Editing a minibinder against a Bradyrhizobium PEP-CTERM protein

The binder covered a surface of strands and loops on a PEP-CTERM sorting domain-containing protein from Bradyrhizobium. Part of that surface was a strand whose backbone was open to hydrogen bonding, and beside it lay a stretch rich in aromatic side chains. No experiments were performed: the structures were predicted, and every effect was judged from a computed assessment of the interface.

The target sequence, possibly a single domain, was: MKSWIIATTLGLVLGAASANAATITDNFSFLDGSNTVIANGSFSYSSAATGTIGFSDLSAFTFNAFGQAYDLAFVNGIPTDPSFQNYVYFGYDVTEHQFVPAPIDGYFGPTSAILAATDGFTGFFVSPLPGQADPAGTGSDGQIAVYTTVNDVTDVSLVNAKTLVQSIPEPSTWVLTILGFVVLAAVAHRRKYSPKLSVGWR

The starting minibinder was: SKIRKMRITIRDDDGEPLLELELEVTDDGVRVRRMKPTSEDLRVATVEAERKGDALLVRGFDKDGTELFRIPLRVAA

Here is the predicted structure of the unmutated complex.
């Protein structure tokens, strides 16, 4: 009796402690007017994070647009350059689950960014549309620019998004753990009640 | 002075070109050499390019002077 209570209590405490220290992954997509994905990404942070977080608070990051893919190593590789202020920005409110656009001082004056990592040759820059006063950028239109440079030719692909959607699935580890536990419990329950049931069913 | 060429392709949400620009970059400035609209729906009427050192700023405007895009770039070495 007491050993079952201790084992159950320990399991709940371990589960609660793991949930408090879990990695949270947010997936996001920019859609056109036909709900087609034109850019997407993900980022991961600690469940212990509070307030507004930036790139330095992320354990993982991906962004995909125009056949280009960027990760956290790419972002961290953007150099500081005094003659050209590189655009590196990520702002996310973990309580409200929304991006926090901010003005980024640049060589040609301030401009707002939703997320950015570019040196002007490679990378990405996502901004509110010019003339919009939506500081949060949640579900709003956004302008997505992607930079590529080949043989001293810089190509910028630019598109306007109509919608930003987000999904924050439960961590796959927790989902698999819960499903595995449910499966194990179901198997144990079936053996206890009807060990011959599988034979009768074929 | 050395003339360098840069190409900017602005695309729609399907990845199709809307506007193709060629820029001529010199030691003391930049100018838009070519503006090739590829879509009848393009609102861009004018394009301005400005250079400060190693930085370029390219801006597009509609017929009423409303800024439609702002693209910071760097001069390729």
């Amino acid at each position: 009796m007491k050993s079952w209570i201790i084992a159950t209590t320990l399991g709940l405490v371990l589960g609660a402690a793991s949930a408090n220290a879990a990695t949270i992954t947010d997936n996001f997509s920019f859609l056109d007017g036909s709900n087609t994905v034109i850019a997407n990404g993900s980022f991961s942070y600690s469940s212990a994070a509070t307030g507004t977080i930036g790139f330095s608070d992320l354990s993982a990051f991906t962004f995909n647009a125009f056949g280009q893919a960027y990760d956290l190593a790419f972002v961290n590789g953007i150099p500081t350059d005094p003659s050209f202020q590189n655009y590196v920005y990520f702002g996310y409110d973990v309580t409200e689950h929304q991006f926090v656009p901010a003005p980024i001082d640049g060589y040609f004056g301030p401009t707002s960014a939703i997320l950015a990592a570019t040196d002007g040759f490679t990378g990405f820059f996502v901004s509110p549309l010019p003339g919009q006063a939506d500081p949060a950028g949640t579900g709003s239109d956004g302008q997505i620019a992607v930079y590529t440079t080949v043989n001293d030719v810089t190509d910028v692909s630019l598109v306007n998004a109509k919608t930003l959607v987000q999904s924050i699935p439960e961590p796959s580890t927790w989902v698999l753990t819960i499903l595995g536990f449910v499966v194990l419990a179901a198997v144990a329950h079936r053996r206890k009640y009807s060990p011959k049931l599988s034979v009768g069913w074929r | 002075s050395k003339i360098r060429k840069m190409r900017i392709t602005i695309r729609d949400d399907d990845g199709e070109p809307l506007l193709e620009l060629e820029l001529e970059v010199t030691d003391d400035g930049v100018r838009v050499r070519r503006m090739k609209p590829t879509s009848e729906d393009l609102r861009v009427a004018t394009v301005e390019a400005e250079r400060k050192g190693d930085a370029l700023l390219v801006r597009g405007f509609d017929k009423d002077g409303t800024e439609l895009f702002r693209i910071p770039l760097r001069v390729a070495a």

The binder had 77 residues, so all higher numbers belong to the target. Initially, its first strand paired with the target's backbone at V156 and L158, its fourth and fifth strands lay against Y107 and F108, and its sixth ran past L158, Y147, Y87 and F84. Each mutant was made from the running best and compared with it.

The first mutant combined R70->I and P72->D. Binder R70 had only grazed target P110 and Q143, while P72 had rested against Y87 and hydrogen-bonded through its backbone to Y147. Predicted binding was far weaker. I70 made a backbone hydrogen bond to Q143, and D72 hydrogen-bonded to Y87 but lost the bond to Y147. Placing a charge among aromatic rings may have been costly, although the two edits could not be separated.

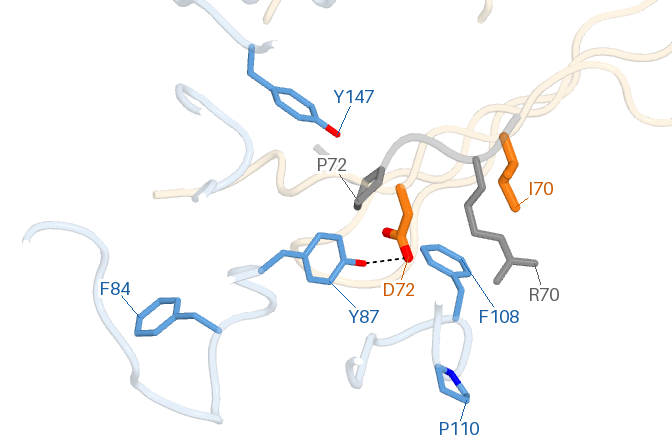
Binder edits P72->D and R70->I near target Y87, P110 and Y147, with old side chains gray, new ones orange and target residues blue. In every panel, a dashed line is a polar contact in that particular model; the text goes by what most predictions agree on, which may be fewer bonds.

I71->M replaced a sixth-strand residue that had nestled against target Y147, V156 and L158. The mutant ranked worse. Methionine kept only the contact with V156, suggesting that a flexible, unbranched chain fitted this hydrophobic patch less well.

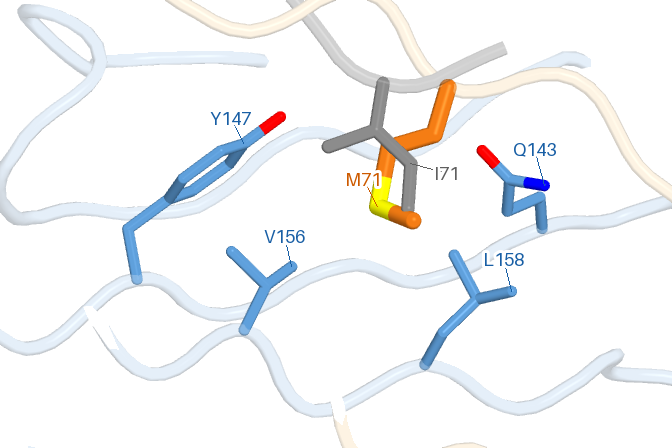
Binder edit I71->M with target Y147, V156 and L158.

I71->A shortened the same side chain, with its contacts to Y147, V156 and L158, to a methyl group. Computed binding went down. Alanine hardly reached Y147 and V156, and binder L68 lost its backbone hydrogen bond to Q143. Despite new contacts elsewhere, the patch was probably left underfilled.

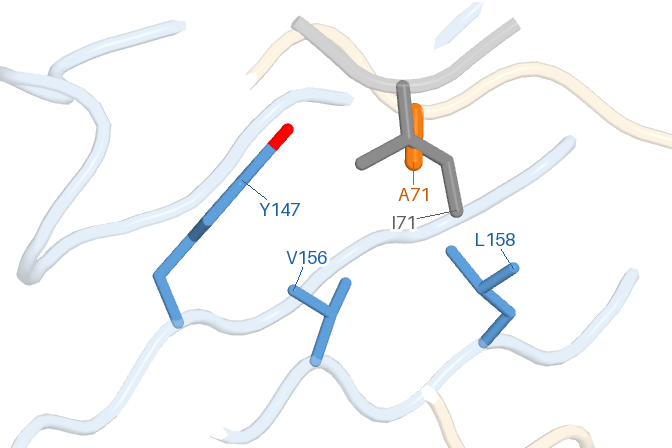
Binder edit I71->A with target Y147, V156 and L158.

F69->Y added a hydroxyl to a sixth-strand ring that had leaned on target L158. This mutant was expected to be a weaker binder. Tyrosine still met L158, while binder R70 gained a backbone hydrogen bond to Q143 and R11 lost contact with target F66. The hydroxyl found no evident partner, so it may have paid a desolvation cost without return.

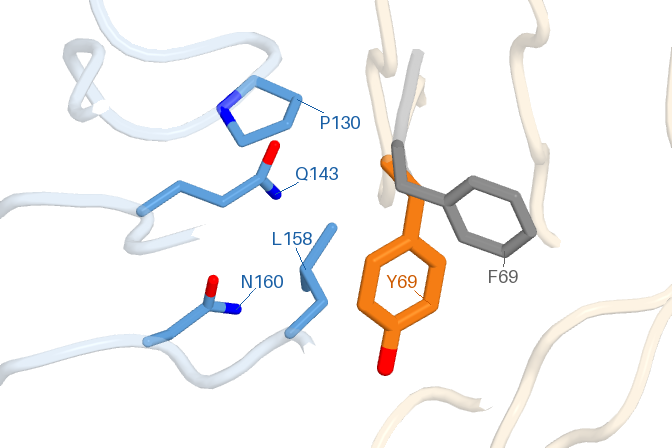
Binder edit F69->Y with target Q143, L158 and N160.

R70->F altered, on its own, the arginine that had skimmed target P110 and Q143. The edit was predicted to be advantageous, and the mutant became the running best. Phenylalanine settled against T111 and F125. A flat, nonpolar ring presumably buried this surface more effectively than a mobile, charged side chain had.

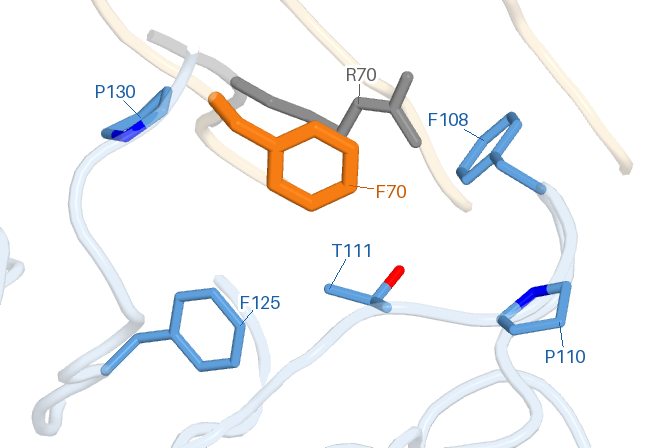
Binder edit R70->F with target P110, T111 and F125.

M6->K and I71->L were then made together. Binder M6, in the first strand, had lacked a steady target contact, and I71 by now lay against V156 alone. Predicted binding was stronger, and both edits were carried forward. K6 hydrogen-bonded to T154, and L71 retained V156. Elsewhere, binder L73 gained a backbone hydrogen bond to Y87, and D13 no longer sat near the like charge of target D32. Either the new polar contact or a subtly better hydrophobic fit could have been responsible.

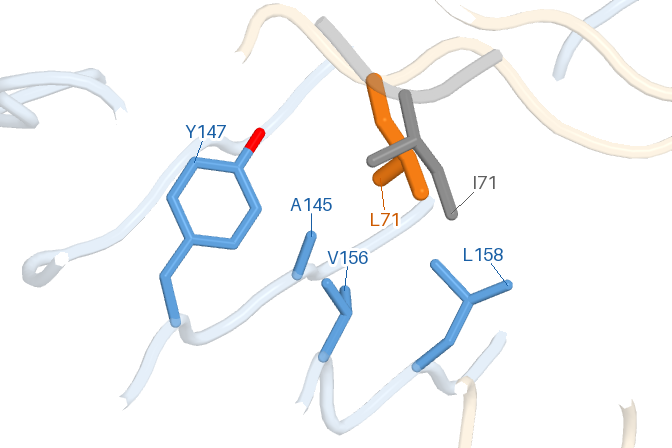
Binder edit I71->L with target Y147, V156 and L158.

I10->W enlarged a first-strand residue that had touched target L158. The mutant ranked worse. Tryptophan reached both L158 and N160, but the binder shifted on the target, losing the backbone bond from its T9 to T154 and the salt bridge from its R11 to D155. The bulky ring probably disturbed the strand pairing, and new contacts at binder K5 did not appear to compensate.

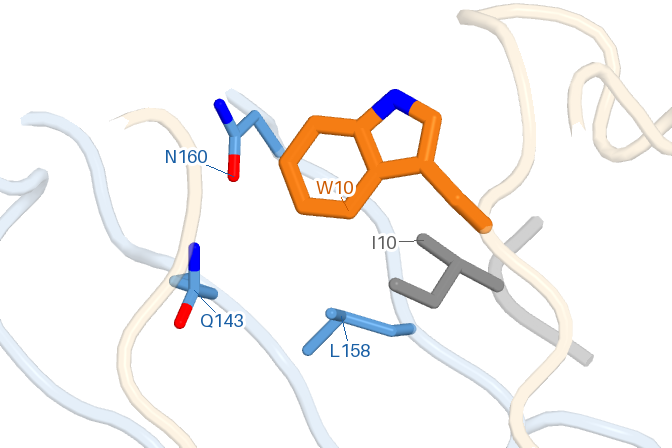
Binder edit I10->W with target Q143, L158 and N160, the old binder laid onto the new pose.

T9->A changed a residue whose backbone had paired with target T154 and V156. Computed binding fell. Alanine preserved that pairing and touched D155, although the side chain of binder R11 lost its close packing with D155. Threonine branches at its beta carbon and favors an extended backbone, so it may have steadied the strand better.

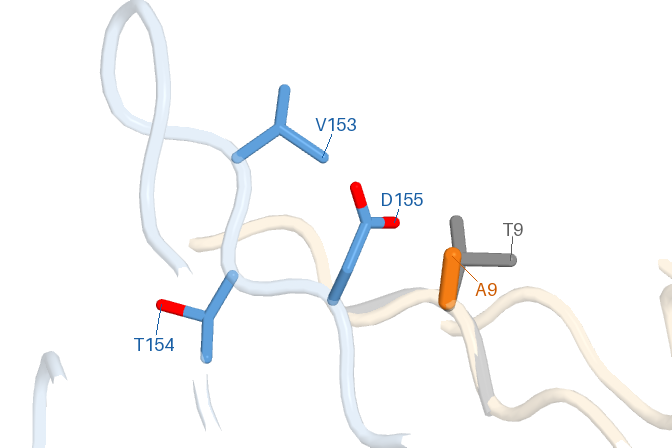
Binder edit T9->A with target V153, T154 and D155.

A49->M lengthened a fourth-strand residue that had only brushed target F108. The change was predicted to be damaging. Methionine found no steady target contact, and the backbone bond between binder L73 and Y87 disappeared. The added bulk may have acted indirectly, through the binder's own fold.

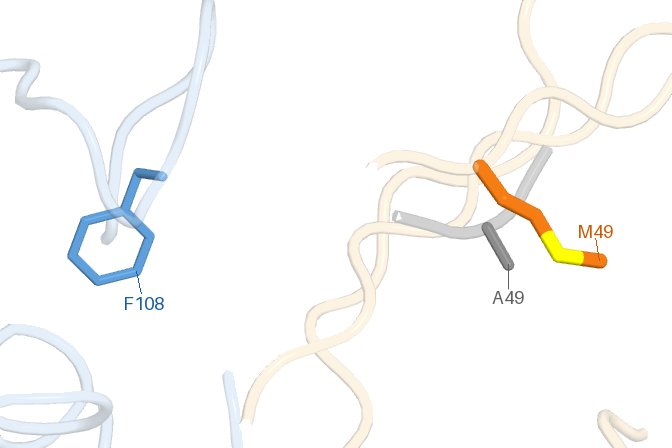
Binder edit A49->M with target F108.

I8->Y introduced an aromatic ring into the first strand, where isoleucine had been in faint contact with target T154 and V156. The mutant was expected to be a much weaker binder. Tyrosine pressed against T154, but that residue lost its hydrogen bonds to binder K6 and T9, and binder R7 left V153. The ring seemed to have pried open this end of the paired strands.

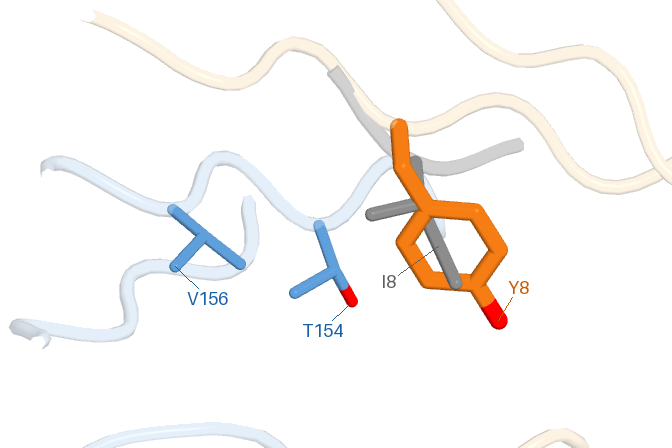
Binder edit I8->Y with target T154 and V156.

E50->V was paired with A76->S. Binder E50, in the fourth strand, had lain against target Y107 and F108, and A76, in a loop, had just reached F121. The pair was predicted to be tolerated, with little change, and was not kept. Valine held F108 but not Y107, and serine remained marginal. Binder K6 also lost its bond to T154, hinting that this bond was dispensable.

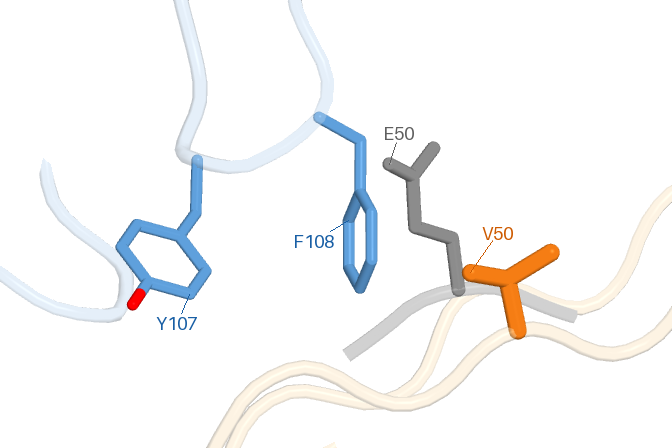
Binder edit E50->V with target Y107 and F108.

A49->I and L56->A altered the fourth and fifth strands, where the old residues had lightly touched target F108 and Y87, respectively. Computed binding dropped sharply. I49 had no steady target contact, A56 scarcely met F108, and the bond from binder L73 to Y87 was again lost. With so little direct contact involved, disturbed packing within the binder was a plausible cause, though neither edit could be singled out.

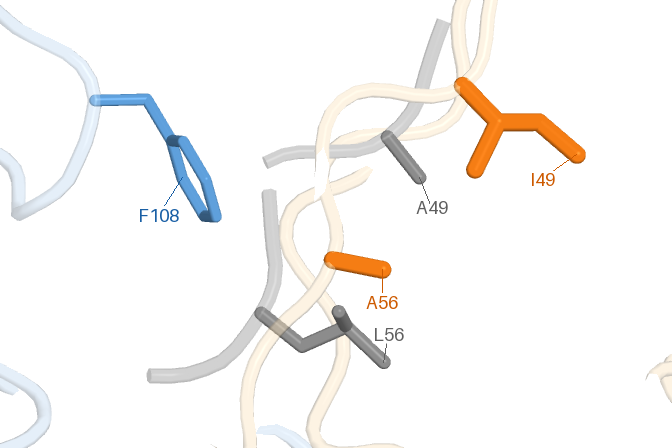
Binder edits L56->A and A49->I with target F108.

D13->K reversed the charge of a loop residue that had rested on target F66. The mutant ranked better and became the running best. Lysine made only glancing contact with target F66 and L158, but across the interface binder E50 and K52 gained hydrogen bonds to the backbones of Y107 and D105. A positive charge may have suited this generally acidic target, although the local contacts did not explain the gain.

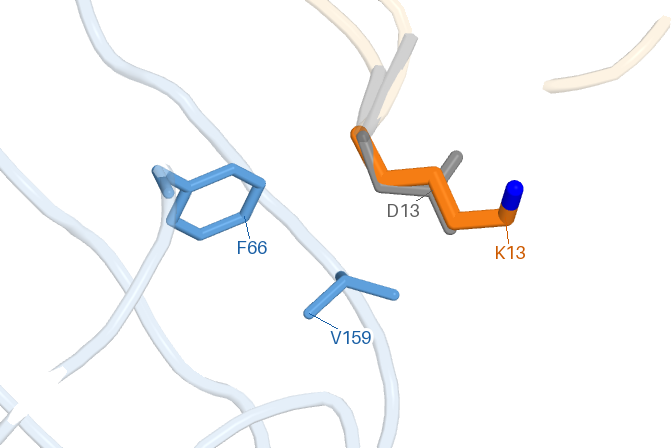
Binder edit D13->K with target F66 and V159.

K13->Q removed the charge from that lysine, which had been at the fringe of target F66 and L158. Predicted binding was weaker. Glutamine sat more closely against target F66, yet the bonds from binder E50 and K52 vanished. Since lysine had outranked both an acidic and a neutral residue, charge appeared to matter more here than close contact.

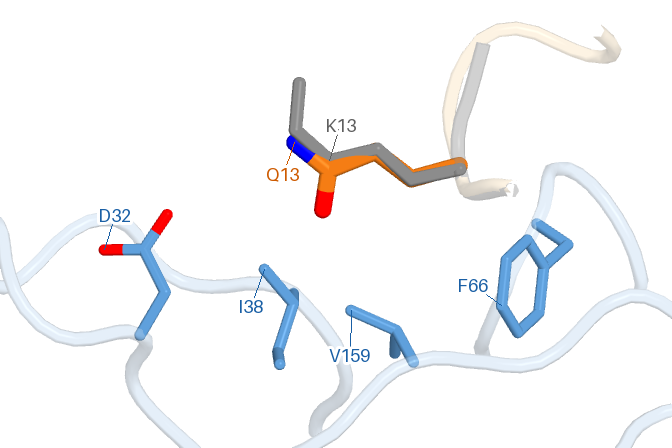
Binder edit K13->Q with target D32, F66 and V159.

A55->I enlarged a fifth-strand residue that had been tucked against target F84. The edit was predicted to be damaging. Isoleucine touched S83, F84 and Y87, but binder E48 lost F108, and E50 lost both its packing and its hydrogen bond with Y107. The larger side chain may have wedged the neighboring strand away from the aromatic loop.

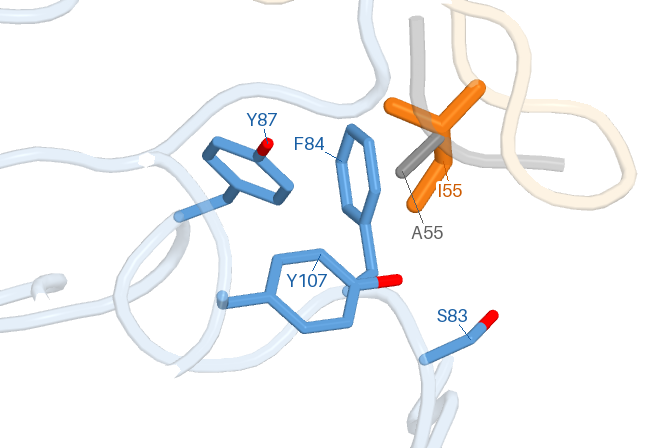
Binder edit A55->I with target S83, F84, Y87 and Y107.

R59->Y replaced a fifth-strand arginine that had lain along target F108 and hydrogen-bonded to the backbones of F108 and G109. Computed binding went down. Tyrosine kept the contact with F108 but neither bond. Arginine can both stack on a ring and donate to several carbonyls, and tyrosine apparently supplied only the packing.

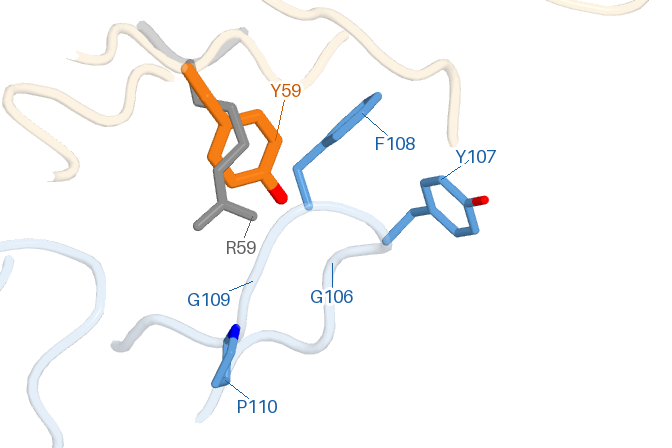
Binder edit R59->Y with target F108 and G109.

L71->I and R74->I changed the sixth strand, where L71 had touched target V156 and R74 had stretched across F84, D119, G120 and F121. Predicted binding was far weaker. I71 added contact with Y147, but I74 fell short of F121, and binder E50 and K52 lost their bonds to Y107 and D105. Removing a long, positive side chain beside D119 was a plausible cause, but the return to isoleucine at position 71 may also have contributed.

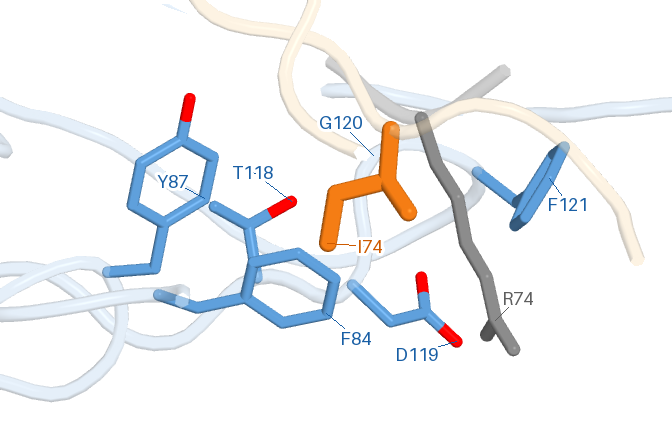
Binder edit R74->I with target F84, D119, G120 and F121.

The best design overall carried M6->K, D13->K, R70->F and I71->L. It ranked far better than the start, and its interface was predicted with confidence.

Its sequence was: SKIRKKRITIRDKDGEPLLELELEVTDDGVRVRRMKPTSEDLRVATVEAERKGDALLVRGFDKDGTELFFLPLRVAA

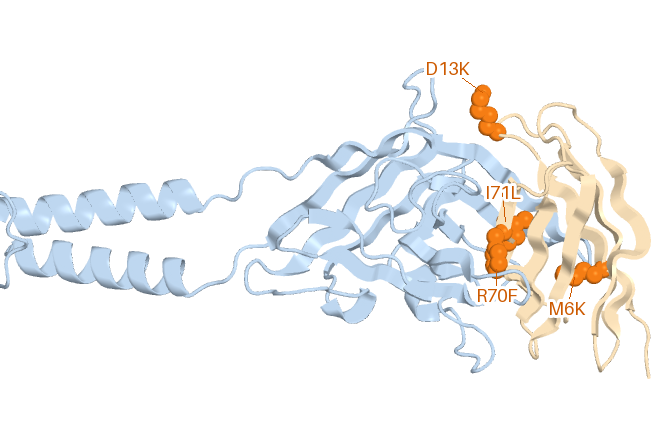
The whole final complex, with the target pale blue, the binder pale orange and side chains that differ from the start as orange spheres.

Taken together, the predictions favored a binder whose first strand paired closely with target T154, V156 and L158, through the backbones of R7, T9 and R11, with a salt bridge from R11 to D155. Along this binder strand they preferred threonine to alanine at position 9, isoleucine to large aromatics at 8 and 10, and lysine at 13 in the following loop.

In the binder's sixth strand, they favored phenylalanine at 69 against L158, phenylalanine at 70 against I104 and T111 in the final model, and a branched aliphatic residue at 71 against V156. P72, among Y87, I104 and F125, and R74, beside F84 and D119 to F121, also carried the modelled interface, although each was replaced only alongside another edit. Near the target's aromatic loops, the predictions favored small residues at binder positions 49 and 55, and arginine at 59 to bond with the backbone of F108 and G109. They disfavored added bulk that won a local contact at the expense of hydrogen bonds elsewhere.